# Mutating a minibinder against a Bacillota MPN domain protein

Target, an MPN domain-containing protein from Bacillota: MSLFRKSHLQVIKDTGVYLSVNNKVSRPQDIIDMVSALFPEINYGVEERFIVLFLDTKNTYLNGEVISIGSLNASIVHPREVFKRALLYNSASIVCVHNHPSGVTTPSKEDDSITQRLDEAGRLLGIPVIDHIIVGDNNYYSFKEDNKL

Starting binder, 73 residues: DLRKLKDFAFDLFKDEELREAVFARFSKIFKKLNPEVYKERAKRFRKLVEKGASEEELRDFLEELVEKIEKAR

Folding the sequences together gives this model.
Amino acid sequence: MSLFRKSHLQVIKDTGVYLSVNNKVSRPQDIIDMVSALFPEINYGVEERFIVLFLDTKNTYLNGEVISIGSLNASIVHPREVFKRALLYNSASIVCVHNHPSGVTTPSKEDDSITQRLDEAGRLLGIPVIDHIIVGDNNYYSFKEDNKL
Amino acid sequence: DLRKLKDFAFDLFKDEELREAVFARFSKIFKKLNPEVYKERAKRFRKLVEKGASEEELRDFLEELVEKIEKAR
Repeated sequence: MSLFRKSHLQVIKDTGVYLSVNNKVSRPQDIIDMVSALFPEINYGVEERFIVLFLDTKNTYLNGEVISIGSLNASIVHPREVFKRALLYNSASIVCVHNHPSGVTTPSKEDDSITQRLDEAGRLLGIPVIDHIIVGDNNYYSFKEDNKL
Repeated sequence: DLRKLKDFAFDLFKDEELREAVFARFSKIFKKLNPEVYKERAKRFRKLVEKGASEEELRDFLEELVEKIEKAR
């Protein structure tokens, strides 16, 4: 598999989509609204998707990517792949979002482990993980609200 | 868990494309903690890059940075 790089992106906003949602992150609902608009499969997909939003110093959206599709575990979500992108986008911070197709938002042991690893990596690089949101059926779980971040 | 942090940091740092960005992030931290340590580390980083340092030399340099950051926290 070859790595595809976007050389000389002129204006990211010109290559993106225009959305009516808020582009600043201040609370979990902002994240959910943003992800639902950018990655609608999060709400109806039969597979888990792990998404990262990359933010600037004012918590404004810079970019977003689906990092993994399928069952989450430590070997699938690698801090290297997350923070490689964070460095390339010159991110100040990141937010992680994934869904549980079951609709239940209780974090698994693997969710806790991935969150801790990303938190530690982010603290090392000075690119903190602001929150990790698990999306279910009309509800969510926030690691930040639960004092795990 | 320090071993895992060192492995993570080096996995990024060994990539020539990311190396400068990784050092820039650590430099921001070091400038605040100890400006004289920052100046010494920046000079050594430049020398390692200019001579085309071995992977082992780059790893040693980076692991030392990680240790200093984790100790200062």

The site is a largely helical surface of the target. Its nonpolar residues include Pro79, Phe83, Leu87, Leu88, Ala121, Leu124, Leu125 and Ile127, alongside charged Arg80, Lys84, Glu120 and Arg123 and a loop carrying Asn90 and Ser91. Binding was never measured, so every structure and outcome here is a computed prediction.

Each variant is built on the best design so far and compared with it. Below, the target's residues are marked as such, and all others belong to the binder.

## Variant 1: methionine in place of Phe8, isoleucine in place of Ala9, glutamine in place of Glu17

How do these mutations in helices 1 and 2 fare?

Result: The variant underperforms badly in silico. Phe8 spans target Pro79, Arg80, Phe83, Ala121, Leu124 and Leu125, whereas methionine reaches only Pro79 and Arg80 of that group. Ile9 picks up the target's leucines, but Gln17 loses the salt bridge to target Arg5. Losing the broad ring plausibly matters, though no mutation is isolated.

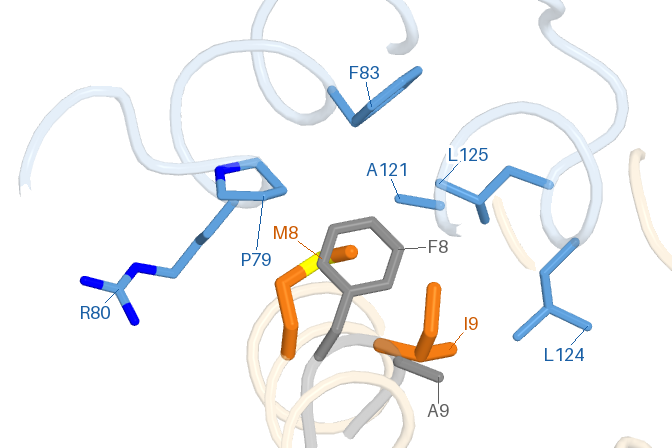
Methionine in place of Phe8 and isoleucine in place of Ala9, with old side chains gray, new ones orange, and target residues including Phe83, Leu124 and Leu125 blue. Throughout, dashed lines are the polar contacts of just the one model drawn; the text goes by what most predictions agree on, which may be fewer bonds.

## Variant 2: lysine in place of Leu5, glycine in place of Ala21, phenylalanine in place of Val66

What follows from changing helices 1, 2 and 4 together?

Result: The combination is expected to hurt greatly. Lys5 keeps target Leu124 but leaves target Glu120, despite their opposite charges. Gly21 only grazes target Leu87, and Phe66 only grazes target Leu124, where alanine and valine sat snugly. Glycine may also weaken its helix.

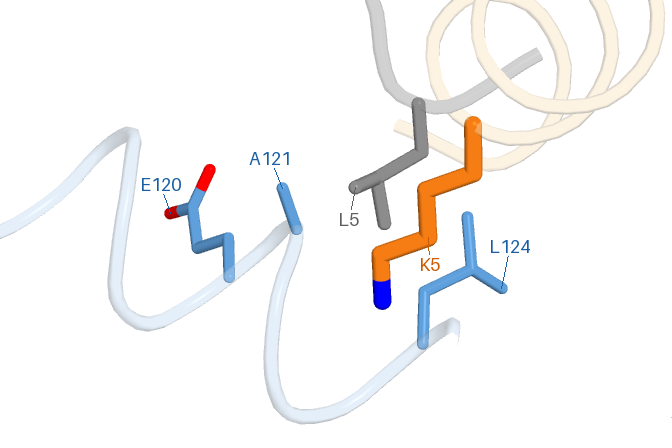
Lysine in place of Leu5, beside target Glu120, Ala121 and Leu124.

## Variant 3: serine in place of Ala21, tyrosine in place of Arg73

What do a hydroxyl in helix 2 and a terminal ring do?

Result: In silico, they underperform by a wide margin. Ser21 still meets target Leu87, though a polar group is a less natural partner for it. Tyr73 loses arginine's hydrogen bond to the backbone of target Arg123. New salt bridges, from Lys4 to target Glu120 and Asp15 to target Lys84, evidently do not compensate.

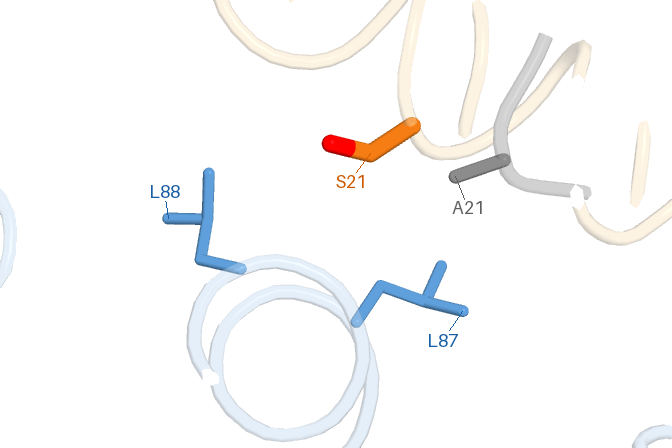
Serine in place of Ala21, near target Leu87 and Leu88.

## Variant 4: glutamine in place of Phe26, glutamine in place of Glu70

How do amides suit helices 2 and 4?

Result: The variant falls far behind in silico. Phe26 covers target Leu124 and Leu125, but glutamine keeps only the former. Position 70 brushes target Leu124 either way. A polar amide is probably a poor cover for these leucines.

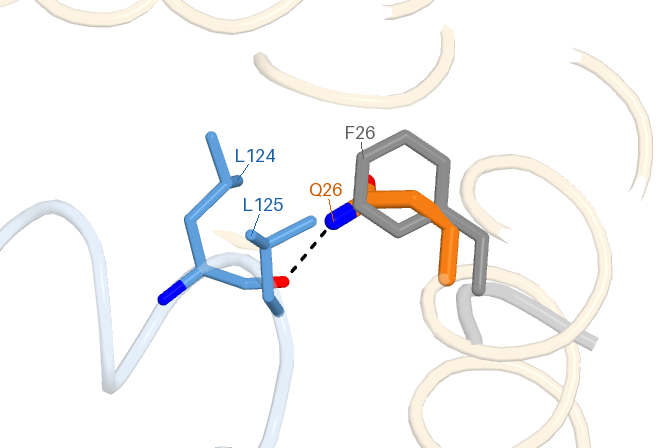
Glutamine in place of Phe26, beside target Leu124 and Leu125.

## Variant 5: leucine in place of Lys6, methionine in place of Phe26, glutamine in place of Arg73

What happens when the first two helices and the terminus change?

Result: These mutations are expected to hurt. Position 6 has no lasting target contact before or after. Met26 slips off target Leu124 and Leu125, Gln73 releases target Arg123, and Phe8 loses target Leu124. Any of these losses could contribute.

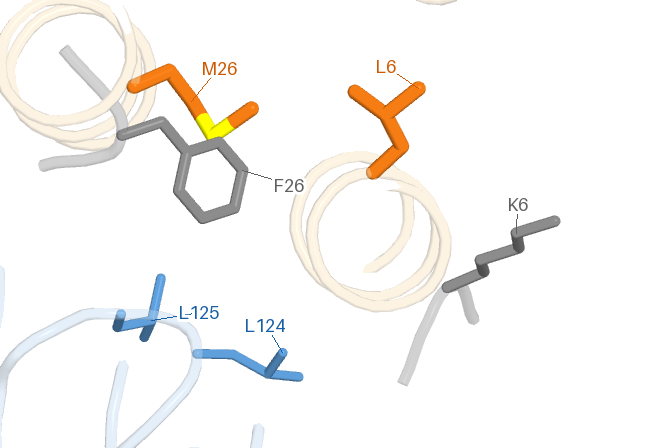
Methionine in place of Phe26 and leucine in place of Lys6, with target Leu124 and Leu125.

## Variant 6: serine in place of Asp15, serine in place of Phe26

How does serine do in a loop and in helix 2?

Result: It underperforms severely in silico, and the binder cannot be placed reliably. Serine lacks both the charge that pairs Asp15 with target Arg80 and the bulk that Phe26 lays over the target's leucines.

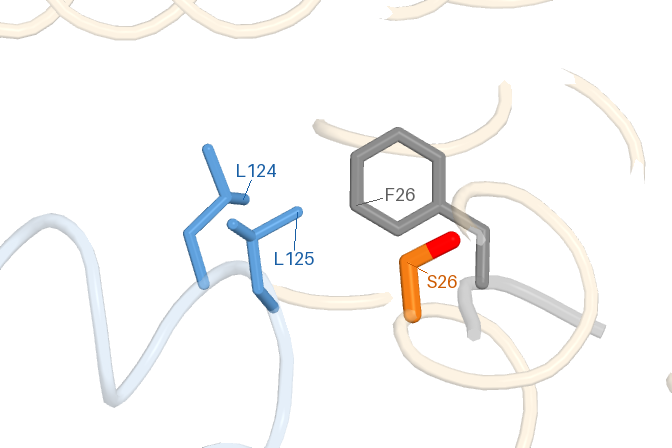
Serine in place of Phe26, near target Leu124 and Leu125.

## Variant 7: glycine in place of Ala9, phenylalanine in place of Leu12, lysine in place of Arg25

Where do these mutations in helices 1 and 2 lead?

Result: They are expected to hurt heavily, and the binding geometry becomes uncertain. Arg25 lies along target Leu87 and Ile127 while hydrogen bonding to target Asn90 and the Ser91 backbone. Lysine keeps the charge but lacks the branched tip that may enable those bonds. Glycine could also loosen helix 1, and phenylalanine could crowd it.

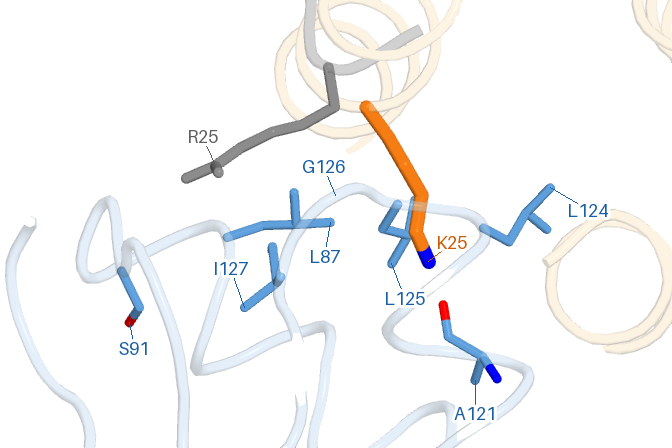
Lysine in place of Arg25, laid onto the earlier design's pose near target Leu87, Ser91 and Ile127.

## Variant 8: asparagine in place of Asp1, tyrosine in place of Leu12

What comes of changing the first residue and helix 1?

Result: The pair underperforms sharply in silico, leaving no trustworthy arrangement. Asp1 merely skims target Glu120, while Leu12 nestles against target Arg80 and Lys84. As with phenylalanine, a ring may fit badly against those long side chains.

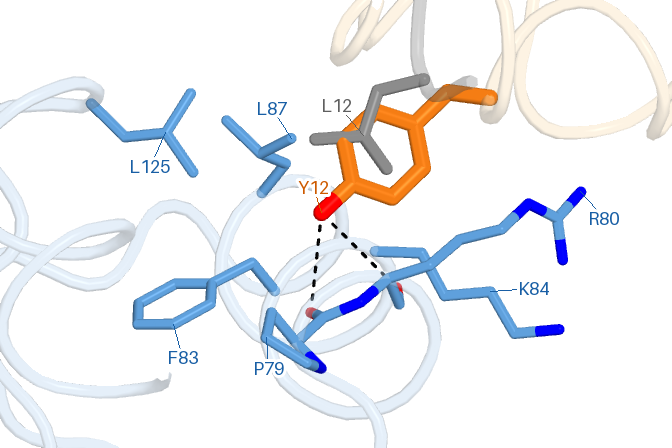
Tyrosine in place of Leu12, among target Arg80, Phe83, Lys84 and Leu87.

## Variant 9: leucine in place of Phe26, leucine in place of Glu70

How does leucine suit helices 2 and 4?

Result: The variant outperforms in silico and becomes the best design so far, so both mutations carry forward. Leu26 retains target Leu124 and Leu125, showing that this contact needs no ring. Leu70 has no stable target contact. Arg25 gains target Leu125, while it and Ala21 leave target Leu87. A closer fit among leucines is plausible, but the contacts do not clearly explain the gain.

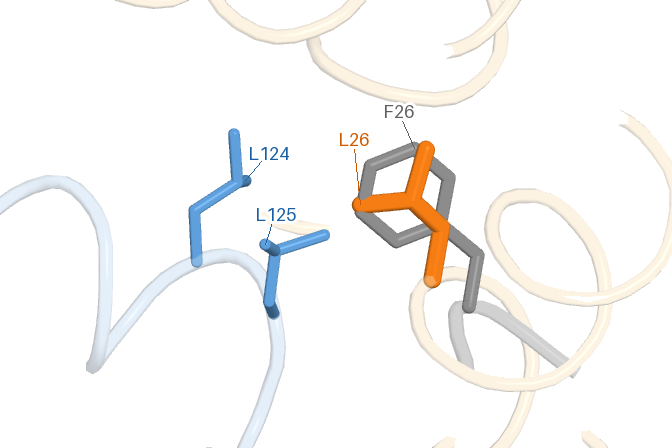
Leucine in place of Phe26, beside target Leu124 and Leu125.

## Variant 10: methionine in place of Leu5, isoleucine in place of Arg25, histidine in place of Arg73

What is the effect of replacing two arginines and a helix 1 leucine?

Result: The set is expected to hurt a great deal, and the binder's position is unresolved. Isoleucine's side chain cannot make Arg25's hydrogen bonds to target Asn90 and Ser91. Histidine may be too short to reach the target's Arg123 backbone, and Leu5's fit against target Glu120 and Leu124 is also at stake.

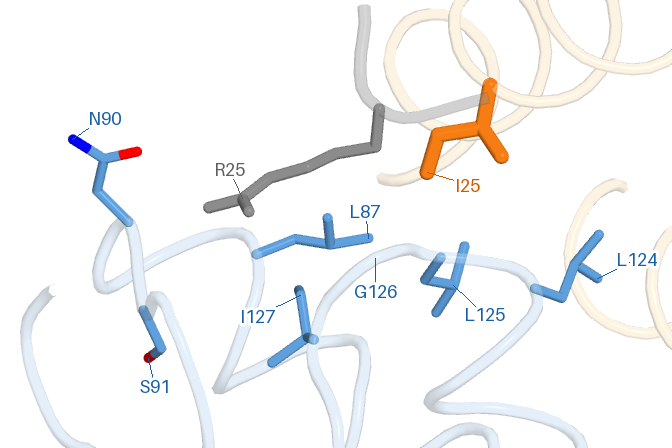
Isoleucine in place of Arg25, near target Asn90, Ser91, Leu125 and Ile127.

## Variant 11: phenylalanine in place of Ala9, glutamine in place of Arg25

What do a ring in helix 1 and an amide in helix 2 bring?

Result: Together they underperform markedly in silico. Phe9 reaches target Leu124 and Leu125, but Phe8 loses the latter and Leu26 the former, suggesting that extra bulk displaces neighbors. The shorter Gln25 keeps target Leu125 while losing target Ile127 and the hydrogen bonds to the loop.

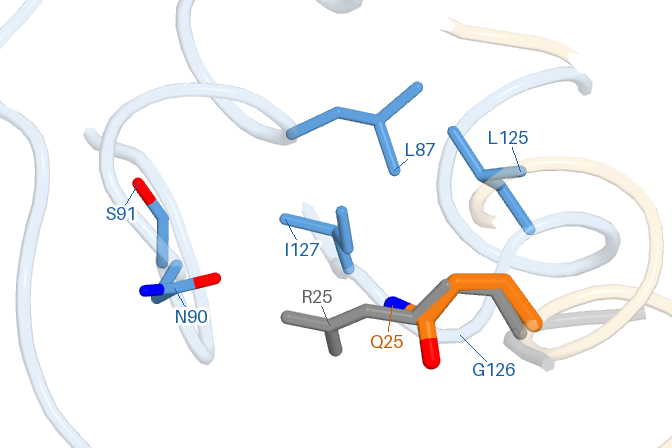
Glutamine in place of Arg25, near target Asn90, Ser91, Leu125 and Ile127.

## Variant 12: glutamate in place of Ala9, leucine in place of Asp11

What if the acidic group moves along helix 1?

Result: The move is expected to hurt considerably, and no dependable complex emerges. Ala9 sits at the edge of target Leu124, an unlikely home for a charge. Leucine at 11 removes a negative charge beside the target's positive Arg80.

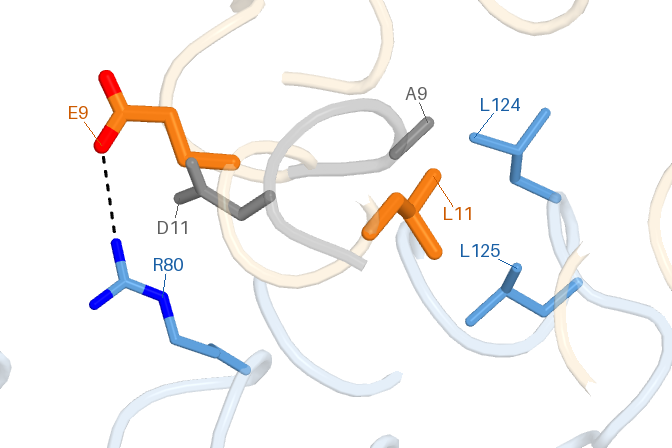
Leucine in place of Asp11 and glutamate in place of Ala9, with target Arg80, Leu124 and Leu125.

## Variant 13: arginine in place of Asp1, methionine in place of Leu26

How do a terminal charge reversal and a flexible side chain in helix 2 compare?

Result: The variant roughly ties in silico and is not kept. Arg1 forms no lasting contact, and Met26 holds target Leu124 and Leu125 as leucine does. Methionine thus seems tolerable here, so variant 5 may have suffered from its other mutations or its different background.

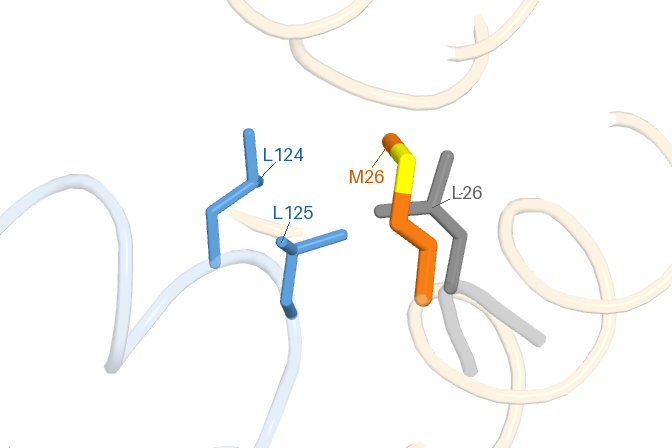
Methionine in place of Leu26, beside target Leu124 and Leu125.

## Variant 14: tyrosine in place of Leu18, glutamate in place of Leu26, isoleucine in place of Val66

What do these mutations in helices 2 and 4 do?

Result: A large in silico underperformance follows, with the binder's placement in doubt. Tyrosine may overfill Leu18's space against target Lys84 and Leu88, and glutamate brings charge to the target's leucine pair. Val66 has only a glancing contact with target Leu124.

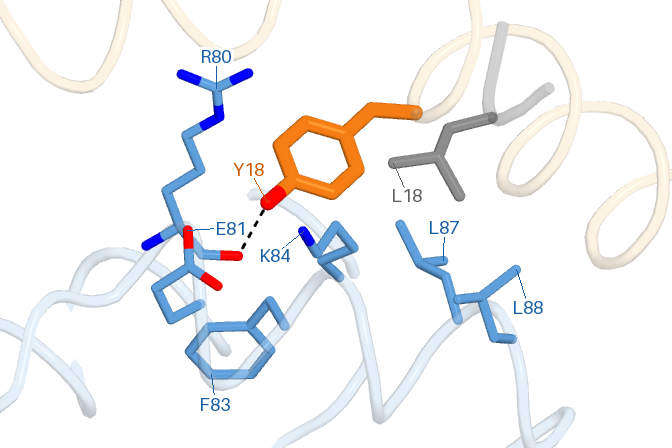
Tyrosine in place of Leu18, near target Lys84, Leu87 and Leu88.

## Variant 15: leucine in place of Phe8, phenylalanine in place of Arg25

What if helix 1 gives up a ring and helix 2 gains one?

Result: This is expected to hurt substantially, and the model finds no convincing docking. Leucine, like methionine, probably cannot span Phe8's wide patch, while phenylalanine offers no side-chain hydrogen bonds to target Asn90 or Ser91.

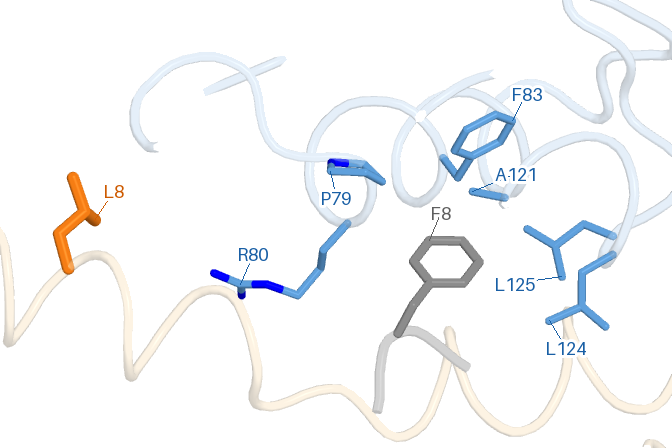
Leucine in place of Phe8, laid onto the earlier design's pose near target Pro79, Phe83, Leu124 and Leu125.

## Variant 16: aspartate in place of Leu12, glutamine in place of Leu26

How do polar replacements fare in helices 1 and 2?

Result: They underperform drastically in silico, and the interface is undefined. Aspartate might seem suited to target Arg80 and Lys84, but Leu12 probably uses their hydrocarbon stems. Glutamine again offers polarity to the target's leucines, so either mutation could be responsible.

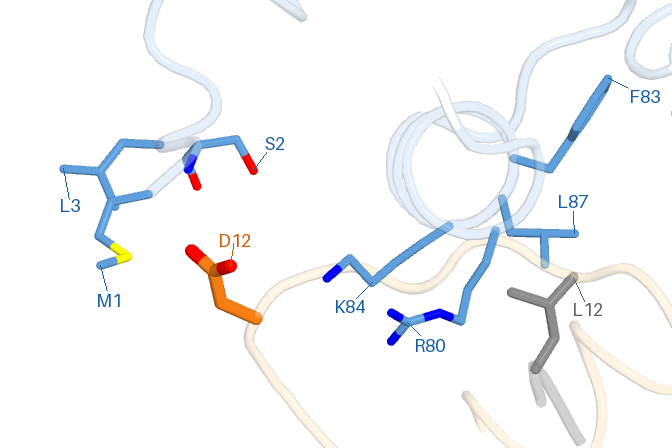
Aspartate in place of Leu12, laid onto the earlier design's pose near target Arg80, Phe83 and Lys84.

## Variant 17: glycine in place of Ala9, serine in place of Asp11

What does trimming two side chains in helix 1 do?

Result: The trimming is expected to hurt badly, with no reliable binding mode. Glycine removes the methyl group near target Leu124 and favors helices less than alanine does. Serine removes the charge next to target Arg80.

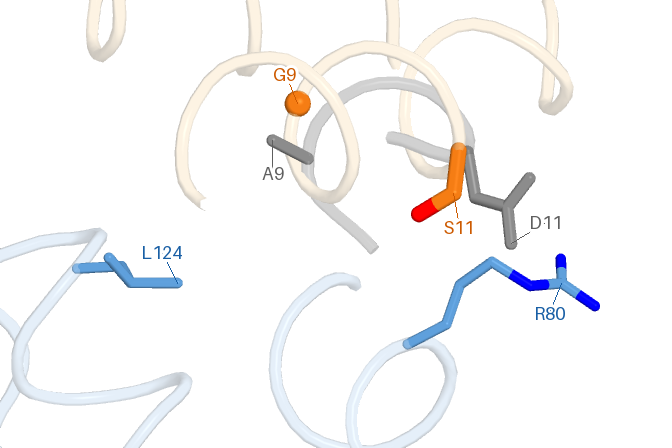
Serine in place of Asp11 and glycine in place of Ala9, with target Arg80 and Leu124.

## Variant 18: alanine in place of Leu2, tryptophan in place of Phe10, glutamate in place of Asp11

How do these mutations along helix 1 fare?

Result: The variant outperforms in silico, and all three mutations are kept. Positions 2 and 10 have no persistent target contact before or after. Glu11 rests against target Arg80 as aspartate does and adds a salt bridge, probably through its longer reach. That is the visible gain, although the other mutations could act through the binder's fold.

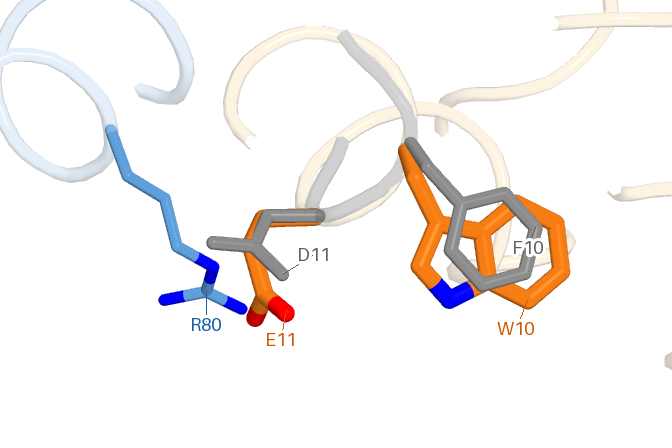
Glutamate in place of Asp11 and tryptophan in place of Phe10, with target Arg80.

## The final design

Variant 18 is the best overall, carrying Ala2, Trp10, Glu11, Leu26 and Leu70. It far outperforms the starting binder in silico, and its interface is predicted with confidence.

Final sequence: DARKLKDFAWELFKDEELREAVFARLSKIFKKLNPEVYKERAKRFRKLVEKGASEEELRDFLEELVEKILKAR

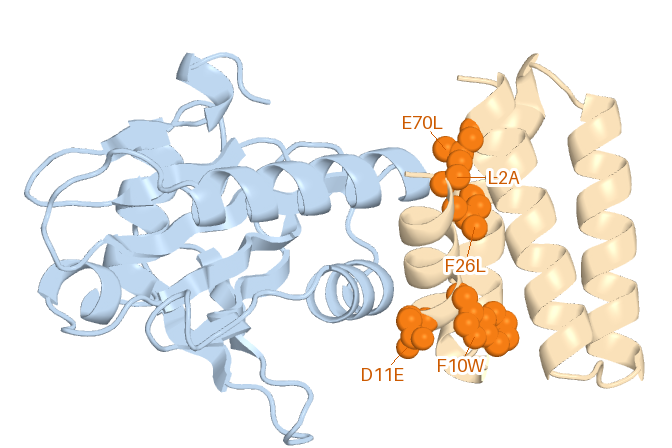
The whole final complex, with the target pale blue, the binder pale orange, and side chains that differ from the start as orange spheres.

## What the predictions favor

Because mutations always came in groups, these preferences are inferences. The predictions favor a nonpolar core, with Phe8 spanning the target's surface from Pro79 and Phe83 to Leu124 and Leu125. Leu5 and Ile69 also meet target Leu124. Position 26 suits leucine or, in this background, methionine. Leu12 lies against target Arg80, Phe83 and Lys84, and Leu18 against target Lys84 and Leu88.

Around that core, the predictions favor glutamate at 11 to pair with target Arg80, and arginine at 25 to lie along target Leu125 and Ile127 and hydrogen bond to the target's Ser91 backbone.

They disfavor losing the ring at 8, rings or aspartate at 12, polar side chains at 26, an uncharged residue at 11, and every replacement tried for Ala9 or Arg25.